A binder for this site on the YlbF family regulator from a Mollicutes bacterium faced a problem of mixed chemistry. The target's helices presented leucines, isoleucines and aromatic rings alongside charged and polar groups, so covering the greasy surface risked stranding groups that needed water or a partner. All structures and binding outcomes here were computed, and none was measured.

Target sequence: MLDVLIKTDDTIDLIDQSDIIKSLKKLKKEIDKNDEVQMLISNFNKHKKKYENDLIITKQLSLAKEELYNHPLIYEYRKLFNELNLSILLFNTKILKLLNNKSNVCNNGV

The starting binder, 82 residues long: LREQWKKLKKEIEKIFEKNKHSKNPQKIVKEILEVVEKENKKFSDFLFDFKKFKKKISSPEQAAALIIAIALNFLLFSLALL

A model of the two together, with the target as the first chain:
Amino acid sequence: MLDVLIKTDDTIDLIDQSDIIKSLKKLKKEIDKNDEVQMLISNFNKHKKKYENDLIITKQLSLAKEELYNHPLIYEYRKLFNELNLSILLFNTKILKLLNNKSNVCNNGV
Amino acid sequence: LREQWKKLKKEIEKIFEKNKHSKNPQKIVKEILEVVEKENKKFSDFLFDFKKFKKKISSPEQAAALIIAIALNFLLFSLALL
């Protein structure tokens, strides 16, 4: 169990050193300081909150989402995050395979 | 990413200390999933597959692999801006 924390620390260090995480951090800093992007985020969250209460998709929510997602900084962040998310899904698939294989091996072994 | 892991690591260490004598891997994974779900409710929909795999855990090694996967998925999901 302590080895789990050590292996996770090592994995996070490797991920933090990757170019994709460095690029995401740089984009996050630019997004955080860009007033236009922050206004688009605020407007989208405002309409999203109304949708969560009313469960009705509005034109305003769709337009706010489109404006936000079409912003160059948001587009690039989402593109890189989607690439990272694919790597996570592949890693999850490997973990699932190991869990099934270990179970099968234990069932057949002594 | 490091700062979020530091917080989650403290919670996982508390869970390990609480359960160090029982060695019940399913209980440990359950408690970790509860902490992660509490910290991010949107992540709970993503956790559905992990809750399913919790039932298949029969060994500490399988629990360890699942805990690593849960932690990495939670931390990387926290990078989701929107």

Each mutant was made from the baseline, the best design up to that point, and compared with it.

## Mutant 1: positions 1, 5 and 81

For this binder, Leu1 to Arg, Trp5 to Tyr and Leu81 to Trp were predicted to hinder binding. Trp5, in the first helix, had lain against the target's Leu5, Thr8 and Ile12 and hydrogen-bonded to Asp9. The two leucines had touched target Ile12, Lys28 and Tyr77. The mutant could not be placed reliably, leaving the cause unresolved, and was dropped.

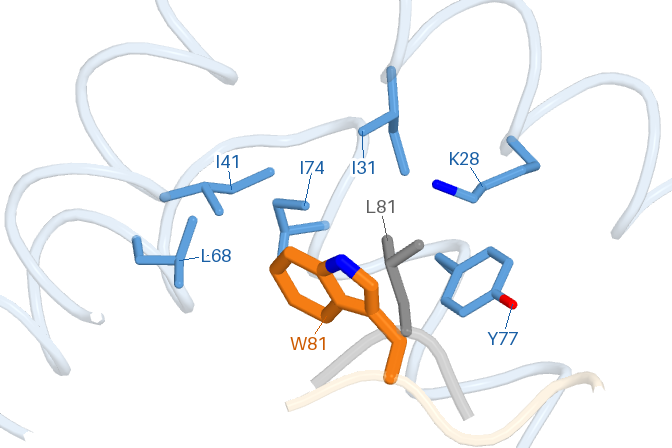
Leu81 to Trp near target Lys28 and Tyr77, with the old side chain gray, the new one orange and target residues blue. These views use one predicted model apiece and draw its polar contacts as dashes; the discussion ignores those that don't recur across predictions.

## Mutant 2: positions 46, 72 and 80

After Phe46 to Glu, Leu72 to Ile and Ala80 to Lys, the modelled binder held on more tightly than the baseline, and replaced it. In the fifth helix, Ile72 kept the leucine's contacts with target Thr11 and Phe91. Lys80 still met target Phe81, while Glu46 gave up a marginal touch on Asn92. Such similar contacts did not explain the gain.

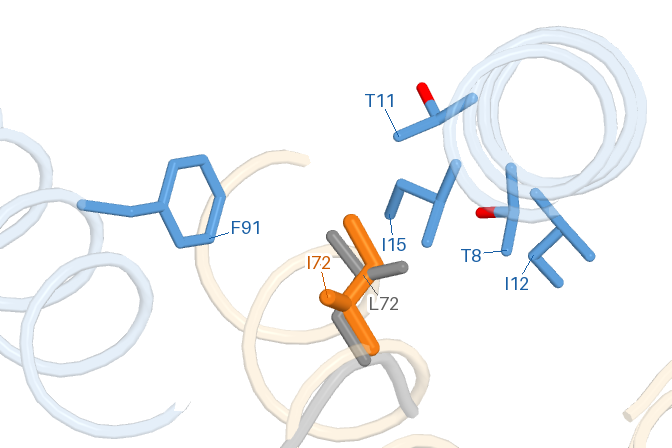
Leu72 to Ile beside target Thr11 and Phe91.

## Mutant 3: positions 68 and 69

With Ile68 to Tyr and Ala69 to Met, predicted binding improved, and both edits were kept. Ile68 had reached only target Lys7, whereas tyrosine added Thr8, Thr11, Phe91 and Ile95, with a hydrogen bond to Thr11. Methionine settled against target Phe91, Asn92, Ile95 and Leu96, where alanine had made only glancing contact. Together, the larger side chains probably filled unused space.

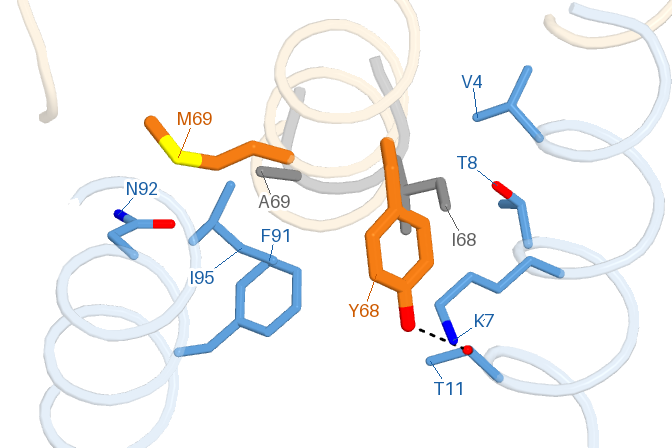
Ile68 to Tyr and Ala69 to Met among target Lys7, Thr11, Phe91 and Ile95.

## Mutant 4: positions 60 and 64

Under Pro60 to Leu and Ala64 to Ser, computed affinity fell, so the baseline stood. Leucine, like proline, only grazed target Met1, and serine came closer against Val4. Elsewhere, the binder's Phe16 lost target Val4 and Leu5, which may have outweighed new polar contacts.

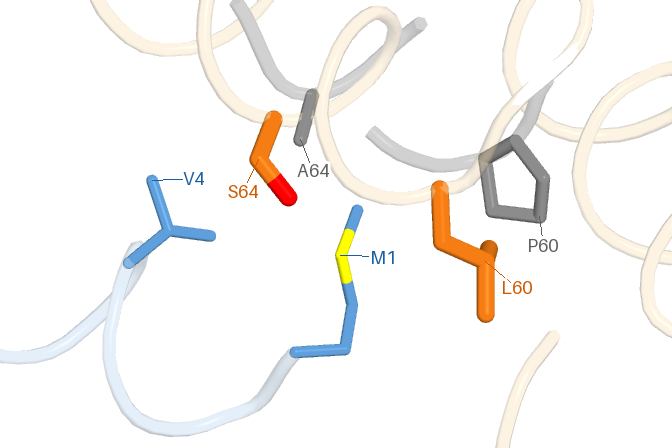
Pro60 to Leu and Ala64 to Ser near target Met1 and Val4.

## Mutant 5: positions 53 and 72

Phe53 to Pro and Ile72 to Thr were predicted to hinder binding severely and were discarded. Phe53 had covered target Leu96, and Ile72 had spanned Thr11, Ile12 and Phe91. No dependable complex emerged. Proline may have disrupted the fourth helix, and threonine offered less hydrophobic surface.

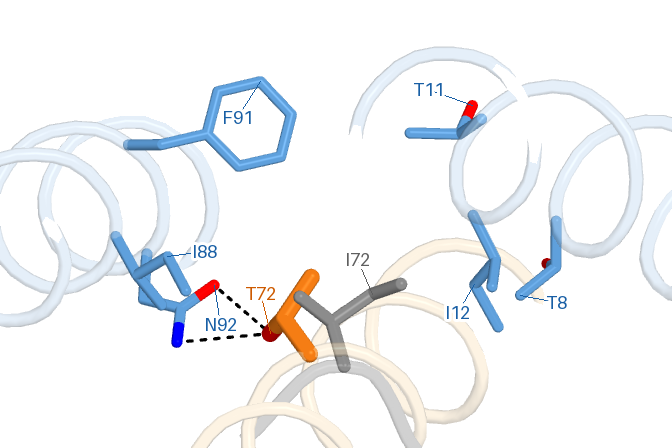
Ile72 to Thr facing target Thr11, Ile12 and Phe91.

## Mutant 6: positions 1 and 2

After Leu1 to Met and Arg2 to Lys, the binder was expected to grip more tightly and became the baseline. Residue 1 moved from target Ile12 to Ile15. Lysine preserved arginine's salt bridge to target Asp13 and also lay against Asp13 and Asp16. The two flexible chains perhaps fitted this greasy and acidic edge better.

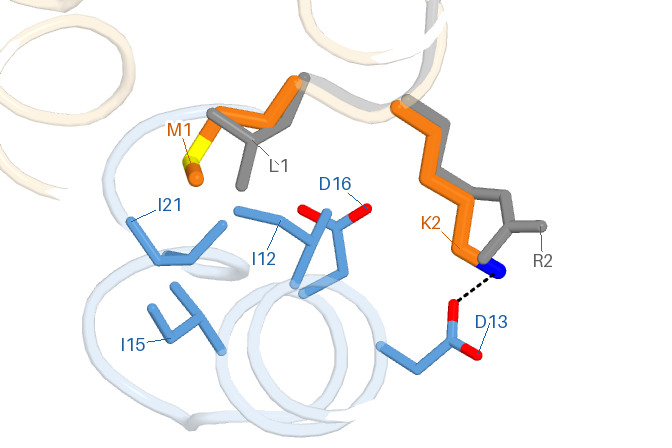
Leu1 to Met and Arg2 to Lys near target Ile12, Asp13, Ile15 and Asp16.

## Mutant 7: positions 2 and 73

With Lys2 to Arg and Asn73 to Gly, modelled binding was far worse, and neither edit was retained. Arginine formed salt bridges with both target Asp13 and Asp16, so charge pairing survived. Glycine, however, gave up the hydrogen bond to target Asn92 and may have loosened the fifth helix.

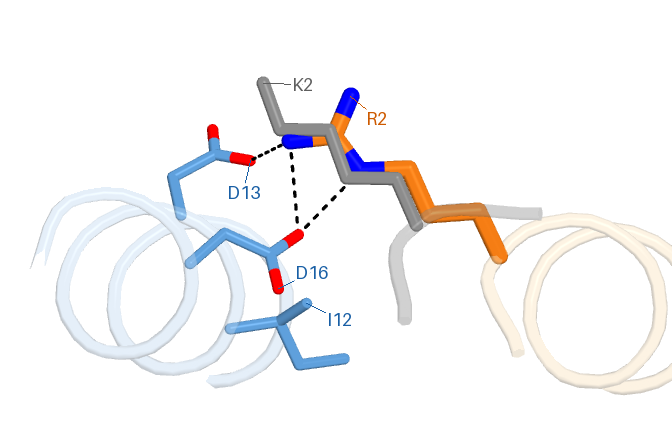
Lys2 to Arg beside target Asp13 and Asp16.

## Mutant 8: positions 2 and 81

Under Lys2 to Met and Leu81 to Phe, predicted affinity dropped steeply, leaving the baseline unchanged. Methionine abandoned the target's aspartates for Ile12, forfeiting the salt bridge. Phe81 added target Ile31 and Ile74 to the leucine's Lys28 and Tyr77. Any benefit from that wider coverage may have been outweighed by the lost charge.

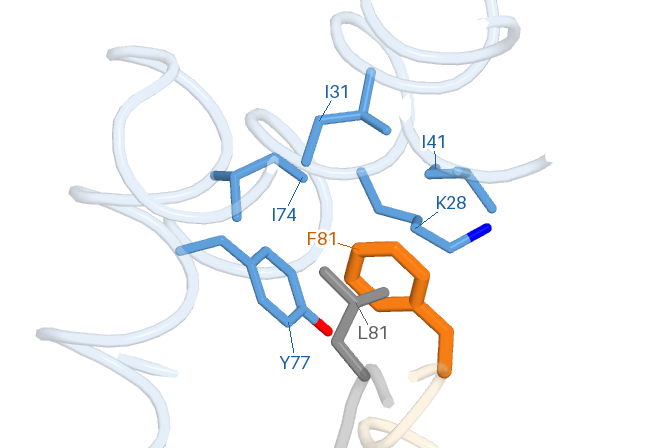
Leu81 to Phe among target Lys28, Ile31, Ile74 and Tyr77.

## Mutant 9: positions 68, 73 and 80

For this binder, Tyr68 to Thr, Asn73 to Leu and Lys80 to Thr were predicted to weaken binding greatly, and were set aside. Thr68 offered a hydrogen bond to target Thr8 in place of the ring's broad coverage. Leu73 could not hydrogen-bond to target Asn92, while Thr80 still touched Phe81. The first two changes seemed the likelier causes.

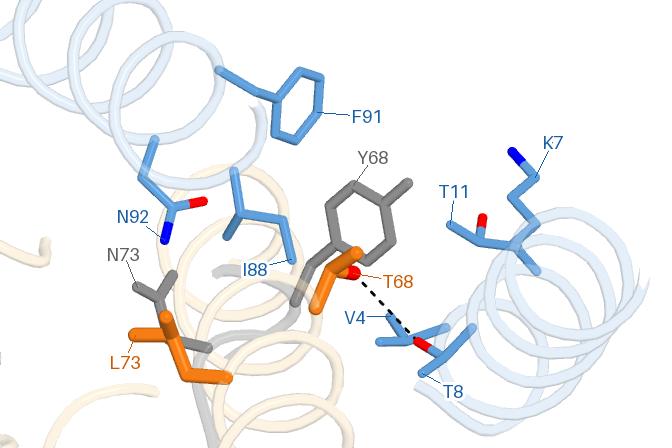
Tyr68 to Thr and Asn73 to Leu near target Thr8, Phe91 and Asn92.

## Mutant 10: positions 9 and 77

After Lys9 to Val and Phe77 to Tyr, the modelled hold was much looser, and the baseline remained. Valine kept contact with target Leu5 but could not pair with Asp9, although the binder's Lys6 took up a salt bridge there. Neither ring at 77 engaged the target steadily. Valine's poor helix propensity may have contributed.

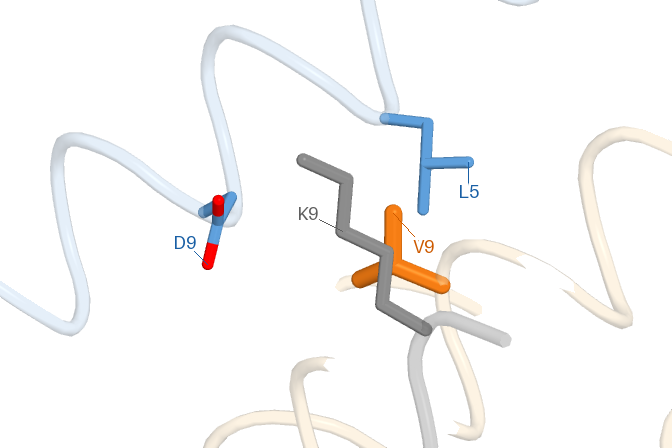
Lys9 to Val beside target Leu5 and Asp9.

## Mutant 11: positions 53 and 73

With Phe53 to Met and Asn73 to Ser, the binder was expected to bind less well, and the pair was dropped. Methionine kept target Leu96 and added Asn100, and serine preserved the hydrogen bond to Asn92. These contacts did not account for the decline, though the binder's Met1 and Lys2 lost some packing.

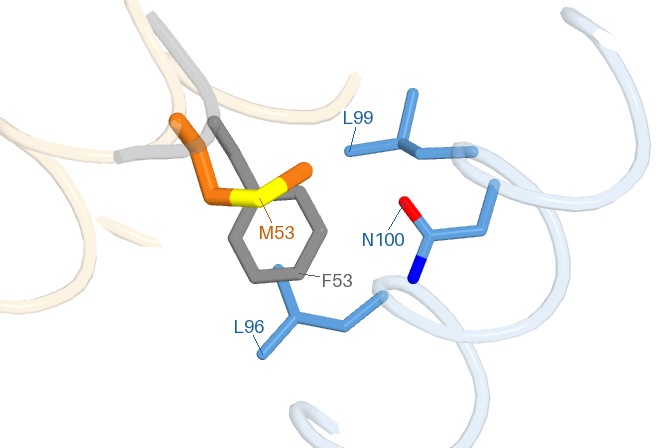
Phe53 to Met near target Leu96 and Asn100.

## Mutant 12: positions 76 and 79

Under Leu76 to Val and Leu79 to Met, computed affinity rose, giving a new baseline. At the end of the fifth helix, valine kept target Leu84 and Ile88 and exchanged Ile15 for Phe81. Methionine moved from target Phe81 to Ile21 and Leu24, retaining the backbone hydrogen bond to Tyr77. Shortening one chain and lengthening the other apparently suited this hydrophobic patch.

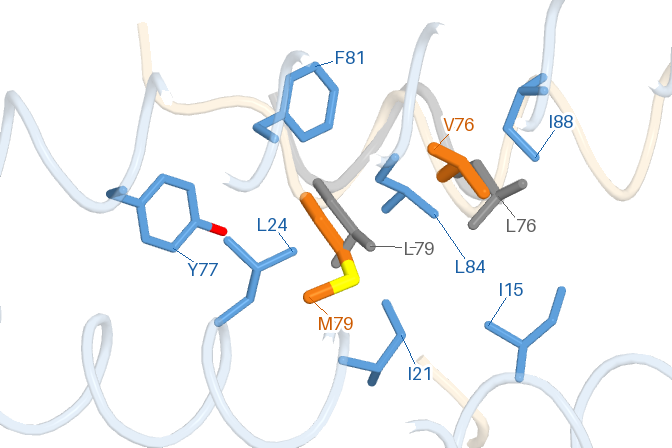
Leu76 to Val and Leu79 to Met among target Ile21, Leu24, Phe81, Leu84 and Ile88.

## Mutant 13: positions 64 and 75

Ala64 to Ser and Leu75 to Ala were predicted to help binding and were carried forward. Serine stayed against target Val4, and alanine still reached Ile12. The binder's Met1 gained target Asp16, perhaps because less bulk at 75 let it settle. Ser64 had also appeared in the unfavorable mutant 4, so its own effect remained uncertain.

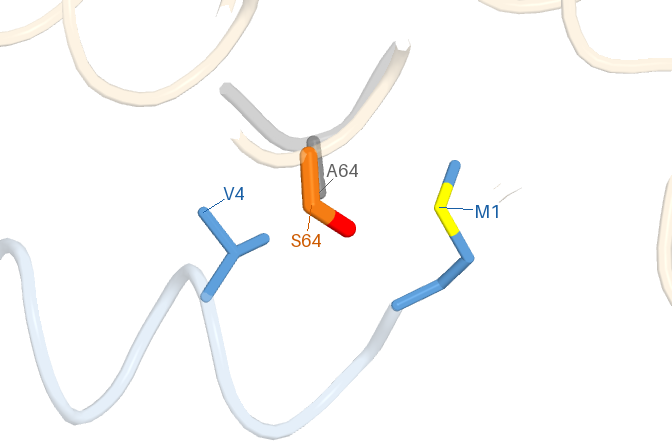
Ala64 to Ser near target Met1 and Val4.

## Mutant 14: positions 12 and 75

After Ile12 to Val and Ala75 to Phe, the modelled binder held on more loosely, and both edits were discarded. Valine kept target Leu5. Phenylalanine spread from target Ile12 onto Ile15 and Asp16, exactly the residues that the binder's Met1 now lost. The ring appeared to displace its neighbor.

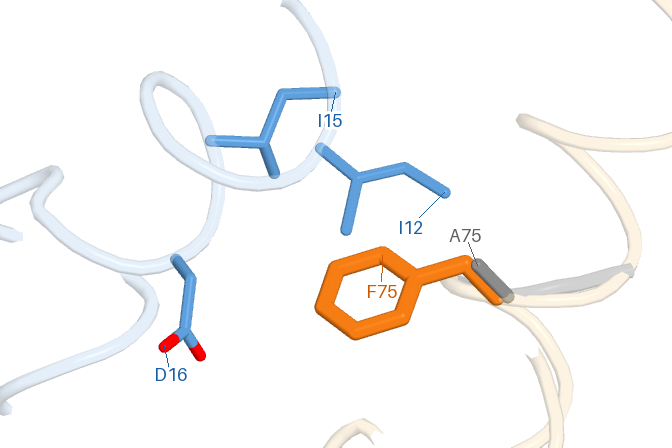
Ala75 to Phe against target Ile12, Ile15 and Asp16.

## Mutant 15: positions 63, 65 and 72

With Ala63 to Trp, Ala65 to Val and Ile72 to Tyr, predicted binding was far poorer, so the baseline stood. Trp63 lost alanine's contact with target Met1, while Val65 pressed closer to Ile95 and Leu99. Tyr72 kept target Phe91 but left Thr11 and Ile12 for Ile15 and Ile88, and the binder's Tyr68 lost its hydrogen bond. Crowding was a plausible cause.

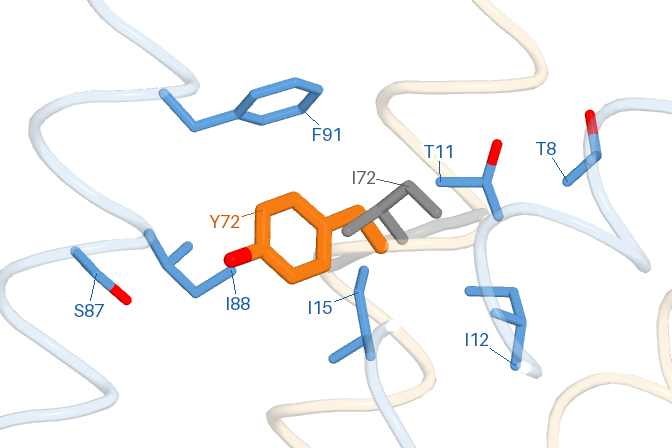
Ile72 to Tyr among target Thr11, Ile12, Ile15, Ile88 and Phe91.

## Mutant 16: positions 71 and 82

Under Ala71 to Ser and Leu82 to Phe, computed affinity hardly moved, and the edits were not adopted. Serine, like alanine, only brushed target Thr8 and Ile12. The terminal phenylalanine kept target Leu68 and added Ile41, Tyr69 and Ile74, without evident benefit.

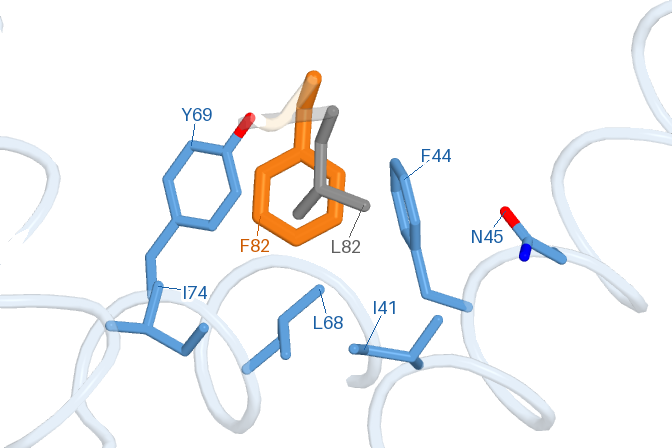
Leu82 to Phe near target Ile41, Leu68, Tyr69 and Ile74.

## What the predictions favored

The best design was mutant 13, which also carried the edits of mutants 2, 3, 6 and 12 and was predicted to bind far better than the starting binder.

Final sequence: MKEQWKKLKKEIEKIFEKNKHSKNPQKIVKEILEVVEKENKKFSDELFDFKKFKKKISSPEQASALIYMIAINFAVFSMKLL

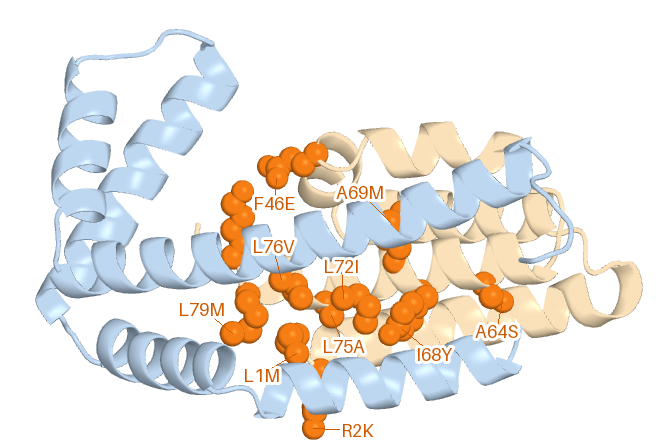
The final complex, with the target pale blue, the binder pale orange and side chains that differ from the start as orange spheres.

Because edits came in groups, preferences at single positions remained inferences. The predictions favored a fifth helix graded in size: large Tyr68 and Met69 over the target's Thr11, Phe91 and Ile95, medium aliphatic chains at 72 and 76, small Ala75, and flexible Met79 reaching target Ile21. Asn73 supplied a polar partner for target Asn92. At the binder's N-terminal end, Met1, Trp5 and Phe16 covered hydrophobic surface, while lysines at 2 and 9 paired with the target's aspartates.

The predictions argued against removing those charges, replacing Asn73, shrinking Tyr68, putting proline at 53 or forcing rings into 63, 72 and 75. Bigger rings at the C-terminus brought no evident gain. Added bulk was favored where there seemed to be room and the polar pairings could largely survive.